Reading the interface between a nanobody and YgiN

The nanobody covers a patch of the bacterial quinol monooxygenase YgiN that runs from a helix, through a loop containing glycine and proline, into a short helix and the strand beyond. This surface mixes acidic side chains with alanines and other nonpolar residues.

Target sequence: MIIVSGHLRVHPHDRDRFLELSRPAVSAARTTAGSHDFAVSADPVDDDRVNIYERWADRDTLEAFRGDGPSDDIAALIANAEIQEFTTVPSDARG

Starting nanobody: QVKLEESGGGSVQAGGSLRLSCAASGHIDGYYLMGWFRQVPGKEREGVARIRVGKDTTWYADSVRDRFTISQDNAKNTVYLQMNSLKLEDTAIYYCTLTNFRRSSNNYITFVWGQGTQVTVSS

In silico complex, binder last:
């Protein structure tokens, strides 16, 4: 299982537009087989920050959804990114 | 590992023109954009112009639309910013940037910044 976690920076004036432009991708991710969670959220403290959380069954599902990347109009608004991926170990493996 | 080489800044009178260049070197996989942000001292960096490398899709800030033109030379991995009808408010440090969206990476989005190029517009 893969967790994608972190944040993006956008200009404060662009954040609402970024979230609106992101709606189709969020909806599509939440209906994709192998997607367990997908969130793109405004930060309550920093007005230039968008928080990212994704959870995927496996890397193949994640990579298929990513395709060729975000639309050009979304990508152009991103001023910085600090996003990491984590491969999870099942809790019952500690047995 | 991607490096950006910037050139083309300087001083010009209002109404004049300058052309910035930025060449990328190193290995770049997948979907990426190149372009410029600018920063006036004491203010946040703001996007100026971005281009999808390998395609004609461009983006411009409203403040520079119709005055600035971004273009690319893919054989040289170089982008250019033609800045026409320059105004006093265009005075800033201009940073070339590269944003890479990588399908198979722990770091899905990487951001590379150039060293910055001063542009000064005087009356």
């Amino acid at each position: 299982m893969i967790i994608v976690s972190g944040h993006l920076r956008v200009h404060p004036h662009d954040r609402d537009r970024f979230l609106e432009l992101s709606r189709p991708a969020v909806s599509a991710a939440r209906t994709t087989a192998g997607s367990h969670d997908f969130a793109v959220s405004a930060d309550p403290v920093d007005d230039d920050r968008v928080n990212i959380y994704e959870r995927w069954a496996d890397r193949d599902t994640l990579e298929a959804f990513r395709g060729d990347g975000p639309s050009d109009d979304i990508a152009a608004l991103i001023a910085n990114a600090e996003i990491q991926e984590f491969t999870t170990v099942p809790s019952d493996a500690r047995g | 590992q991607v490096k950006l080489e910037e050139s083309g800044g300087g001083s010009v009178q209002a109404g004049g023109s300058l052309r910035l260049s930025c060449a990328a070197s190193g290995h770049i996989d997948g979907y990426y954009l190149m372009g410029w942000f600018r920063q006036v001292p004491g203010k946040e960096r703001e996007g100026v112009a971005r281009i999808r490398v390998g395609k004609d899709t461009t983006w411009y800030a409203d403040s520079v639309r119709d005055r600035f033109t971004i273009s690319q030379d893919n054989a040289k991995n170089t982008v250019y910013l033609q800045m026409n009808s320059l105004k006093l408010e265009d005075t800033a440090i201009y940073y070339c940037t590269l944003t890479n969206f990588r399908r198979s990476s722990n770091n899905y989005i990487t951001f590379v910044w150039g060293q910055g190029t001063q542009v000064t517009v005087s009356s």

All structures and binding changes here are computed predictions, unconfirmed by measurement. Residues are numbered sequentially along each chain, not by an antibody scheme. Every swap is in the nanobody, and each mutant is built on and compared with the working design, the best so far.

Q: Does the F101I mutant show enhanced predicted affinity over the starting design?

A: No, greatly diminished. In CDR3, F101 lies against target P70, A75 and I78. With isoleucine, the nanobody cannot be placed reliably on the target. A smaller, branched side chain probably cannot span this nonpolar patch as the flat ring does.

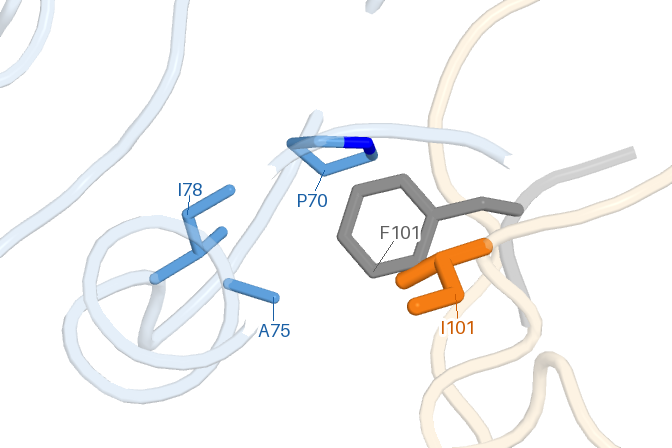
F101I laid onto the earlier design's pose, with the old side chain gray, the new one orange and target P70, A75 and I78 blue. Throughout, dashed lines are the polar contacts of just the one model drawn; only those that persist from model to model count as bonds in the text.

Q: What does W59D do to predicted affinity?

A: It reduces it sharply. W59 in CDR2 covers target A76 and L77, and the aspartate mutant yields no trustworthy binding arrangement. Trading a broad ring for a short, charged group likely leaves these nonpolar residues without a suitable partner.

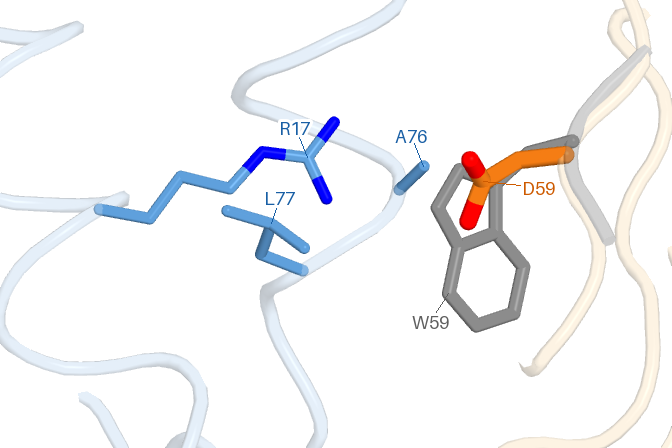
W59D with target R17, A76 and L77.

Q: Are T57R and S104Y together favourable or unfavourable for modelled binding?

A: Favourable, and both join the working design. In CDR2, R57 keeps threonine's contact with target D72 but loses its hydrogen bond. In CDR3, Y104 rests against target E63, where serine made a hydrogen bond, and neighbouring R103 gains a bond to the E63 backbone. Arginine may suit the acidic surroundings and tyrosine may cover more surface, but this mutant cannot separate their effects.

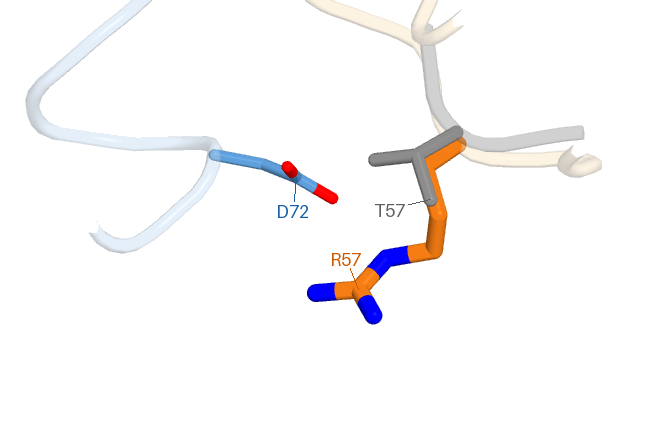
T57R with target D72.

Q: Is S105R expected to make the nanobody bind better?

A: No, predicted binding is worse. S105 in CDR3 only grazes target R66 and E85, and arginine finds no lasting partner. Nanobody E44 and E46 now meet target P12 and H11, while nanobody Y31 loses target A75. The longer, positive side chain may disturb how the nanobody sits.

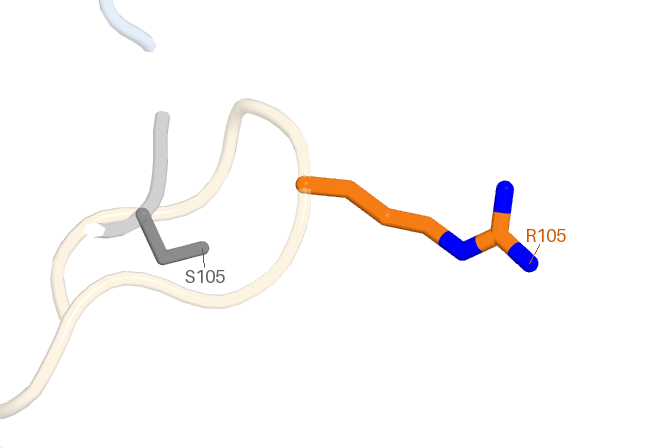
S105R, with the old binder laid onto the new pose and no target residue close enough to draw.

Q: Does the mutant carrying W59L and N106Y show enhanced predicted affinity?

A: No, greatly diminished. Beforehand, W59 covers target A76 and L77, while N106 in CDR3 brushes target R59, I83 and E85. Afterwards, the placement is too uncertain to assign contacts. Leucine may be too small, tyrosine too bulky, or both.

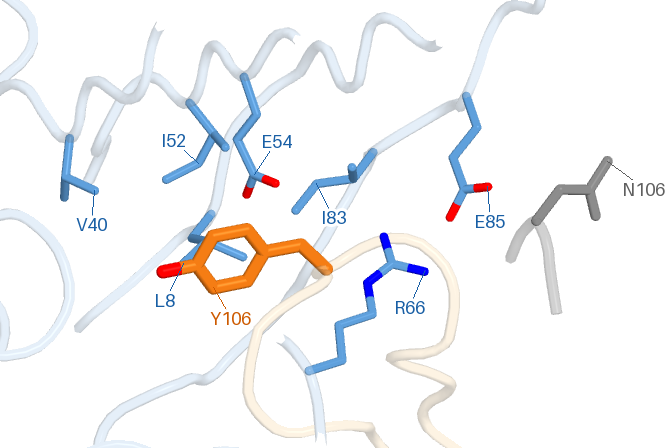
N106Y laid onto the earlier design's pose, with target L8, V40, I52, E54, R66, I83 and E85.

Q: What does Y31R do to computed affinity?

A: It reduces it. Y31 in CDR1 lies along target D68, G69, P70 and A75, hydrogen bonding to D72 and to the backbone of P70 and D72. Arginine holds none of these steadily, although nanobody E44 gains contact with target P12. Even beside acidic residues, tyrosine's shape and hydroxyl seem more useful than positive charge.

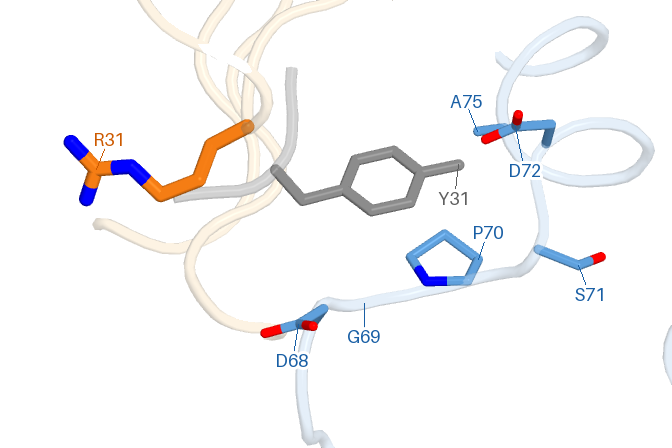
Y31R with target D68, G69, P70, S71, D72 and A75.

Q: Is Y108F favourable or unfavourable for predicted binding?

A: Unfavourable. Either ring at this CDR3 position leans on target R66, so the contacts do not explain the loss. The swap removes only the hydroxyl, which suggests that some polarity is useful here.

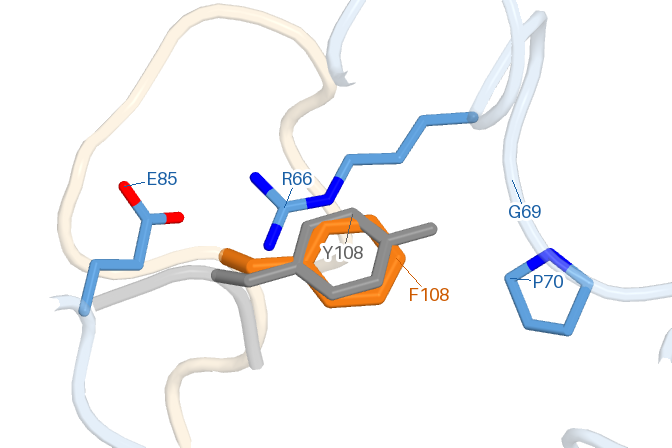
Y108F with target R66, G69, P70 and E85.

Q: Does R52Y improve modelled binding?

A: No, it weakens it. R52 in CDR2 forms a salt bridge with target D72. Tyrosine instead rests on D72 and hydrogen bonds to the target's P70 backbone. Nanobody Y31 loses its own bond to that backbone and its packing on G69 and P70, while nanobody E44 reaches target P12. The new ring appears to sacrifice a charge pair and compete with Y31.

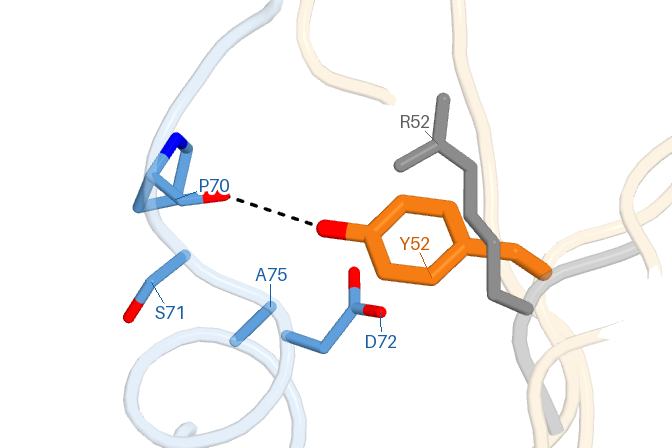
R52Y with target P70, S71, D72 and A75.

Q: Does the T99L mutant show enhanced predicted affinity over the working design?

A: Yes, enhanced, and the swap is kept. T99 in CDR3 has no consistent target contact, whereas leucine reaches target I78, plausibly extending the nonpolar interface. Nanobody R103 also trades its contacts with target G67 and the E63 backbone for a salt bridge to D68, and nanobody Y31 loses its bond to the target's P70 backbone.

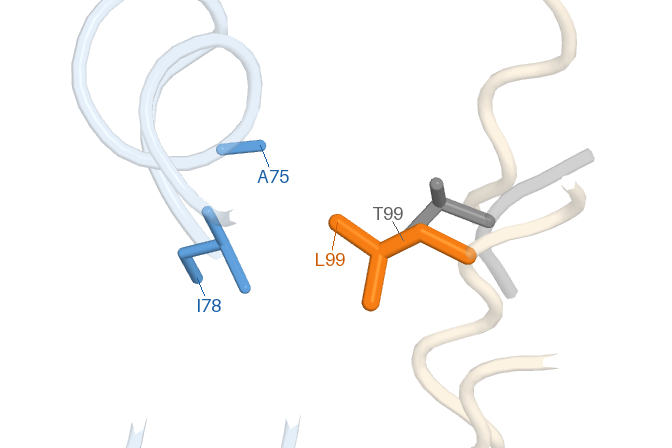
T99L with target A75 and I78.

Q: What does F101Y do to predicted affinity?

A: It reduces it. F101 now sits on target P70 and A75. Tyrosine keeps P70 but leaves A75 for G69 and R66, hydrogen bonding to the R66 backbone. Nanobody R103 gives up target D68 for its earlier contacts, and nanobody Y108 meets target V4. The hydroxyl's need for a polar partner may draw the ring off its nonpolar seat.

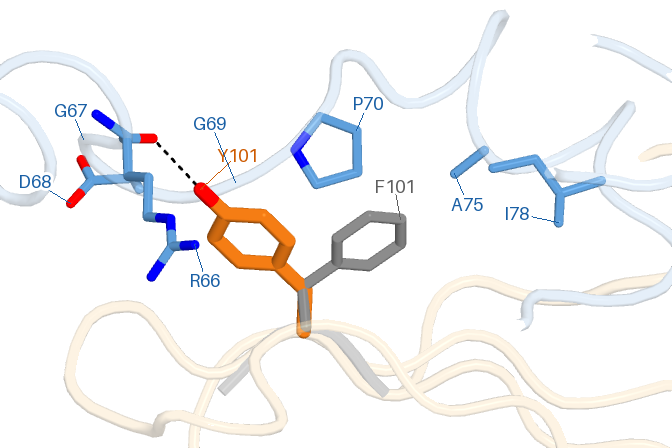
F101Y with target R66, G67, D68, G69, P70, A75 and I78.

Q: Are Y31H and L33S together favourable or unfavourable for computed binding?

A: Strongly unfavourable. In CDR1, histidine touches and hydrogen bonds to target D68, abandoning tyrosine's partners P70, D72 and A75. Serine loses leucine's hold on target A75 and A76. The nanobody shifts: its R52 gains backbone bonds to target D68 and P70, but its R50 loses those to A76 and I78, and its R57 loses a salt bridge to D73. Either swap could be responsible.

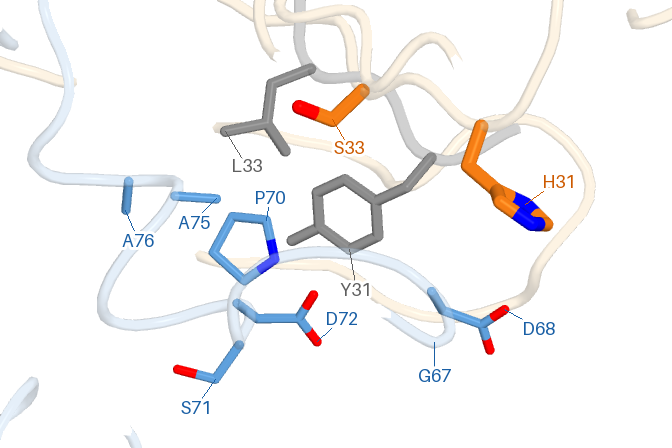
Y31H and L33S with target G67, D68, P70, S71, D72, A75 and A76.

Q: Is L33F expected to make the nanobody bind better?

A: No, predicted binding is far worse. Leucine touches target A75 and A76, but phenylalanine keeps only A75. Nanobody Y31 loses target D72 and A75, and nanobody R57 loses target D73. New links from nanobody R50 and R103 to the target's A75 backbone and E63 do not compensate. The ring is probably too bulky for this spot against the helix.

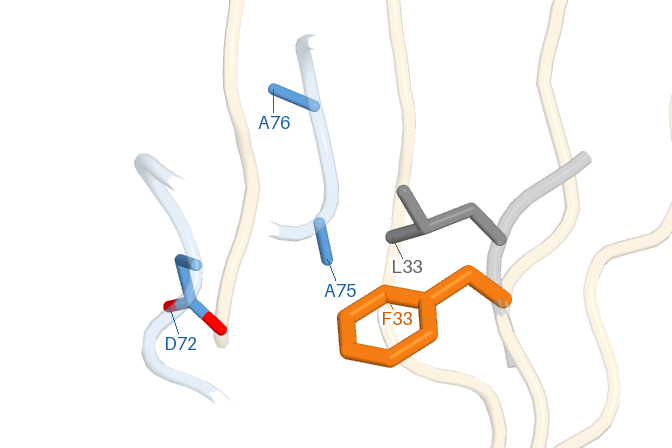
L33F with target D72, A75 and A76.

Q: Does the N106F mutant show enhanced modelled affinity?

A: No, greatly diminished. In the working design, N106 hydrogen bonds to target R59. Phenylalanine instead reaches target L8, F18, F38, V40 and I52, and the nanobody moves, bringing its F111 and W113 against target A81 and N80. Reaching this hydrophobic cluster may strain the overall fit, so added contact need not be a gain.

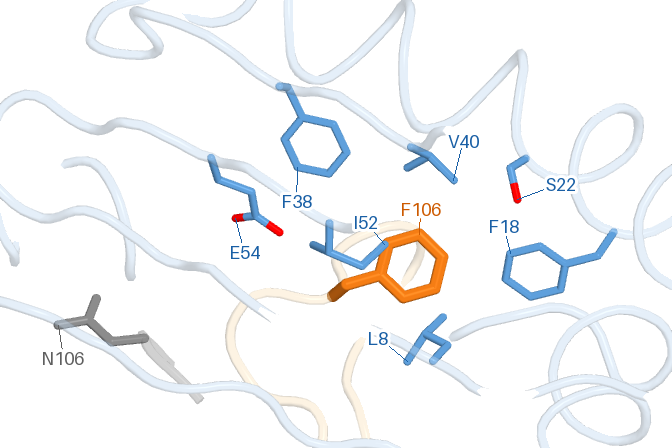
N106F, with the old binder laid onto the new pose, beside target L8, F18, S22, F38, V40, I52 and E54.

Q: What does R50V do to predicted affinity?

A: It reduces it sharply. R50 in CDR2 hydrogen bonds to the backbone of target A76 and I78. Valine, short and without a side-chain donor, only skims A76. Nanobody Y31, R52 and W59 gain contacts with target P70, D72 and D73 respectively, but these apparently cannot replace arginine's anchoring.

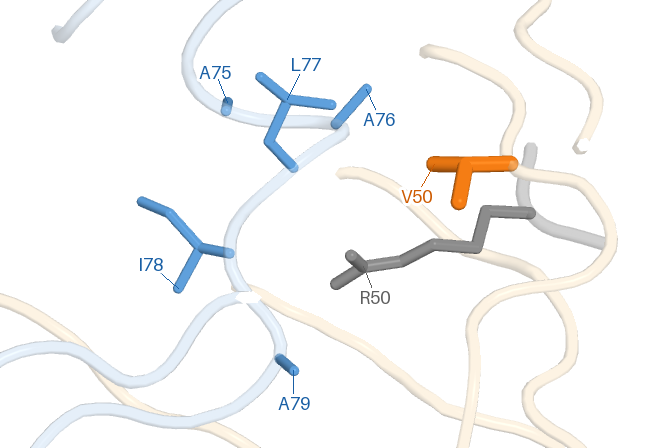
R50V with target A75, A76, L77, I78 and A79.

Q: Is N106K favourable or unfavourable for predicted binding?

A: Favourable, so it enters the working design. Asparagine's hydrogen bond to target R59 gives way to faint contact with R59 and E85. Nanobody R103 leaves target D68 and returns to G67 and the E63 backbone. A flexible positive side chain near E85 may help, but the contacts offer no clear explanation.

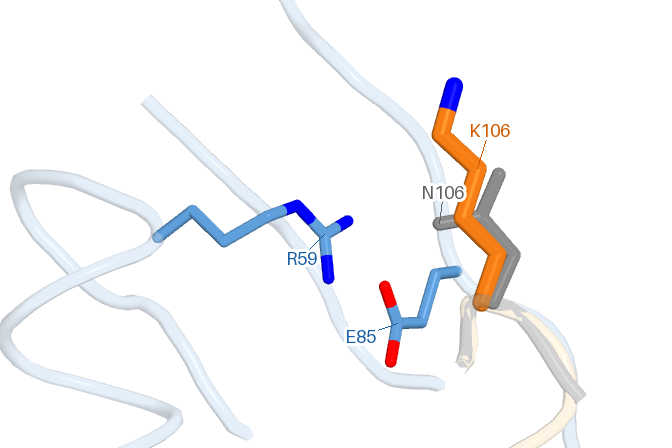
N106K with target R59 and E85.

Q: Does L33S on its own improve computed binding?

A: No, it weakens it greatly. Serine again loses target A75 and A76. Nanobody Y31 loses its bond to target D72, and nanobody R50 its backbone bonds, although nanobody R57 and Y104 gain packing on target D72 and R59. Leucine seems to support the surrounding hydrogen bonds, and its removal could account for much of the earlier double mutant's decline.

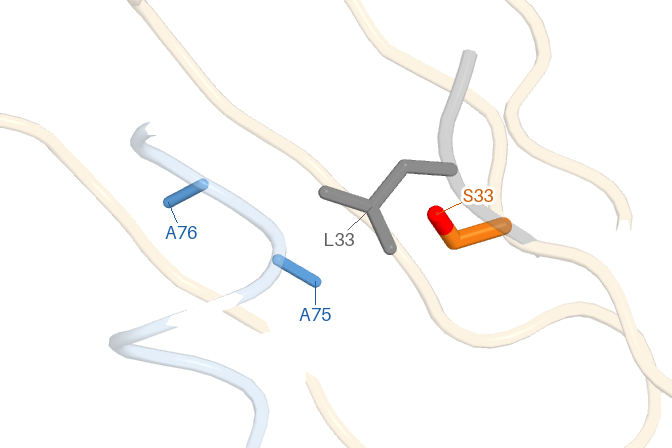
L33S with target A75 and A76.

Q: Does the Y104S mutant show enhanced predicted affinity?

A: No, diminished. Tyrosine rests on target E63, which the restored serine scarcely reaches, and nanobody R103 loses its bond to the E63 backbone. This reversal supports a benefit from Y104 itself, perhaps through steadying CDR3. The separate effect of T57R remains unknown.

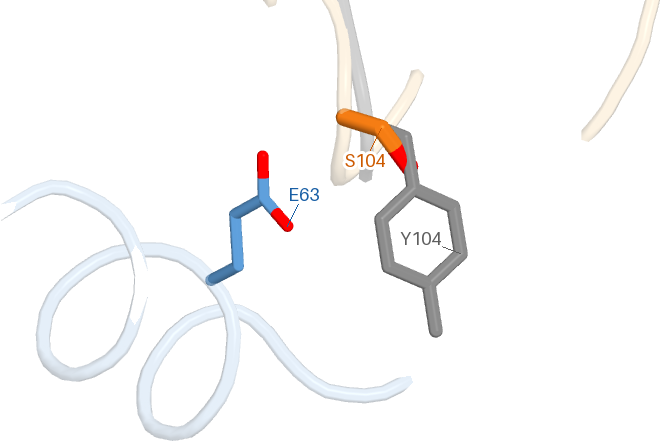
Y104S with target E63.

The best design overall carries T57R, T99L, S104Y and N106K. It is predicted to bind far better than the start, and its interface is modelled with confidence.

Final nanobody: QVKLEESGGGSVQAGGSLRLSCAASGHIDGYYLMGWFRQVPGKEREGVARIRVGKDRTWYADSVRDRFTISQDNAKNTVYLQMNSLKLEDTAIYYCTLLNFRRYSKNYITFVWGQGTQVTVSS

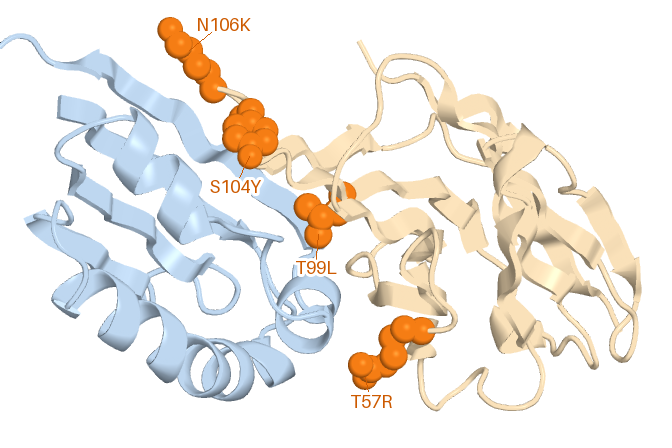
The whole final complex, with the target pale blue, the binder pale orange and side chains that differ from the start as orange spheres.

Against YgiN, the predictions favour a closely fitted nonpolar centre over target P70, A75, A76 and I78. On the nanobody, this means leucine at 33 and 99, phenylalanine at 101 and tryptophan at 59. Nanobody F37, I109 and F111 continue the cover over target A79 to A81, though no swap tests them.

Around that centre, the predictions favour arginine at 50 for the target backbone, arginine at 52 for target D72, and tyrosines at 31, 104 and 108 against target P70, E63 and R66 respectively. Nanobody R57 pairs with target D73, and lysine is the preferred residue tried at 106.

They disfavour shrinking or enlarging nanobody L33, replacing its R50 or R52 with uncharged residues, and putting an acid at 59, arginine at 31 or 105, or an aromatic ring at 106. Even a hydroxyl is a matter of position: the predictions favour keeping it at 108 and leaving it off the ring at 101.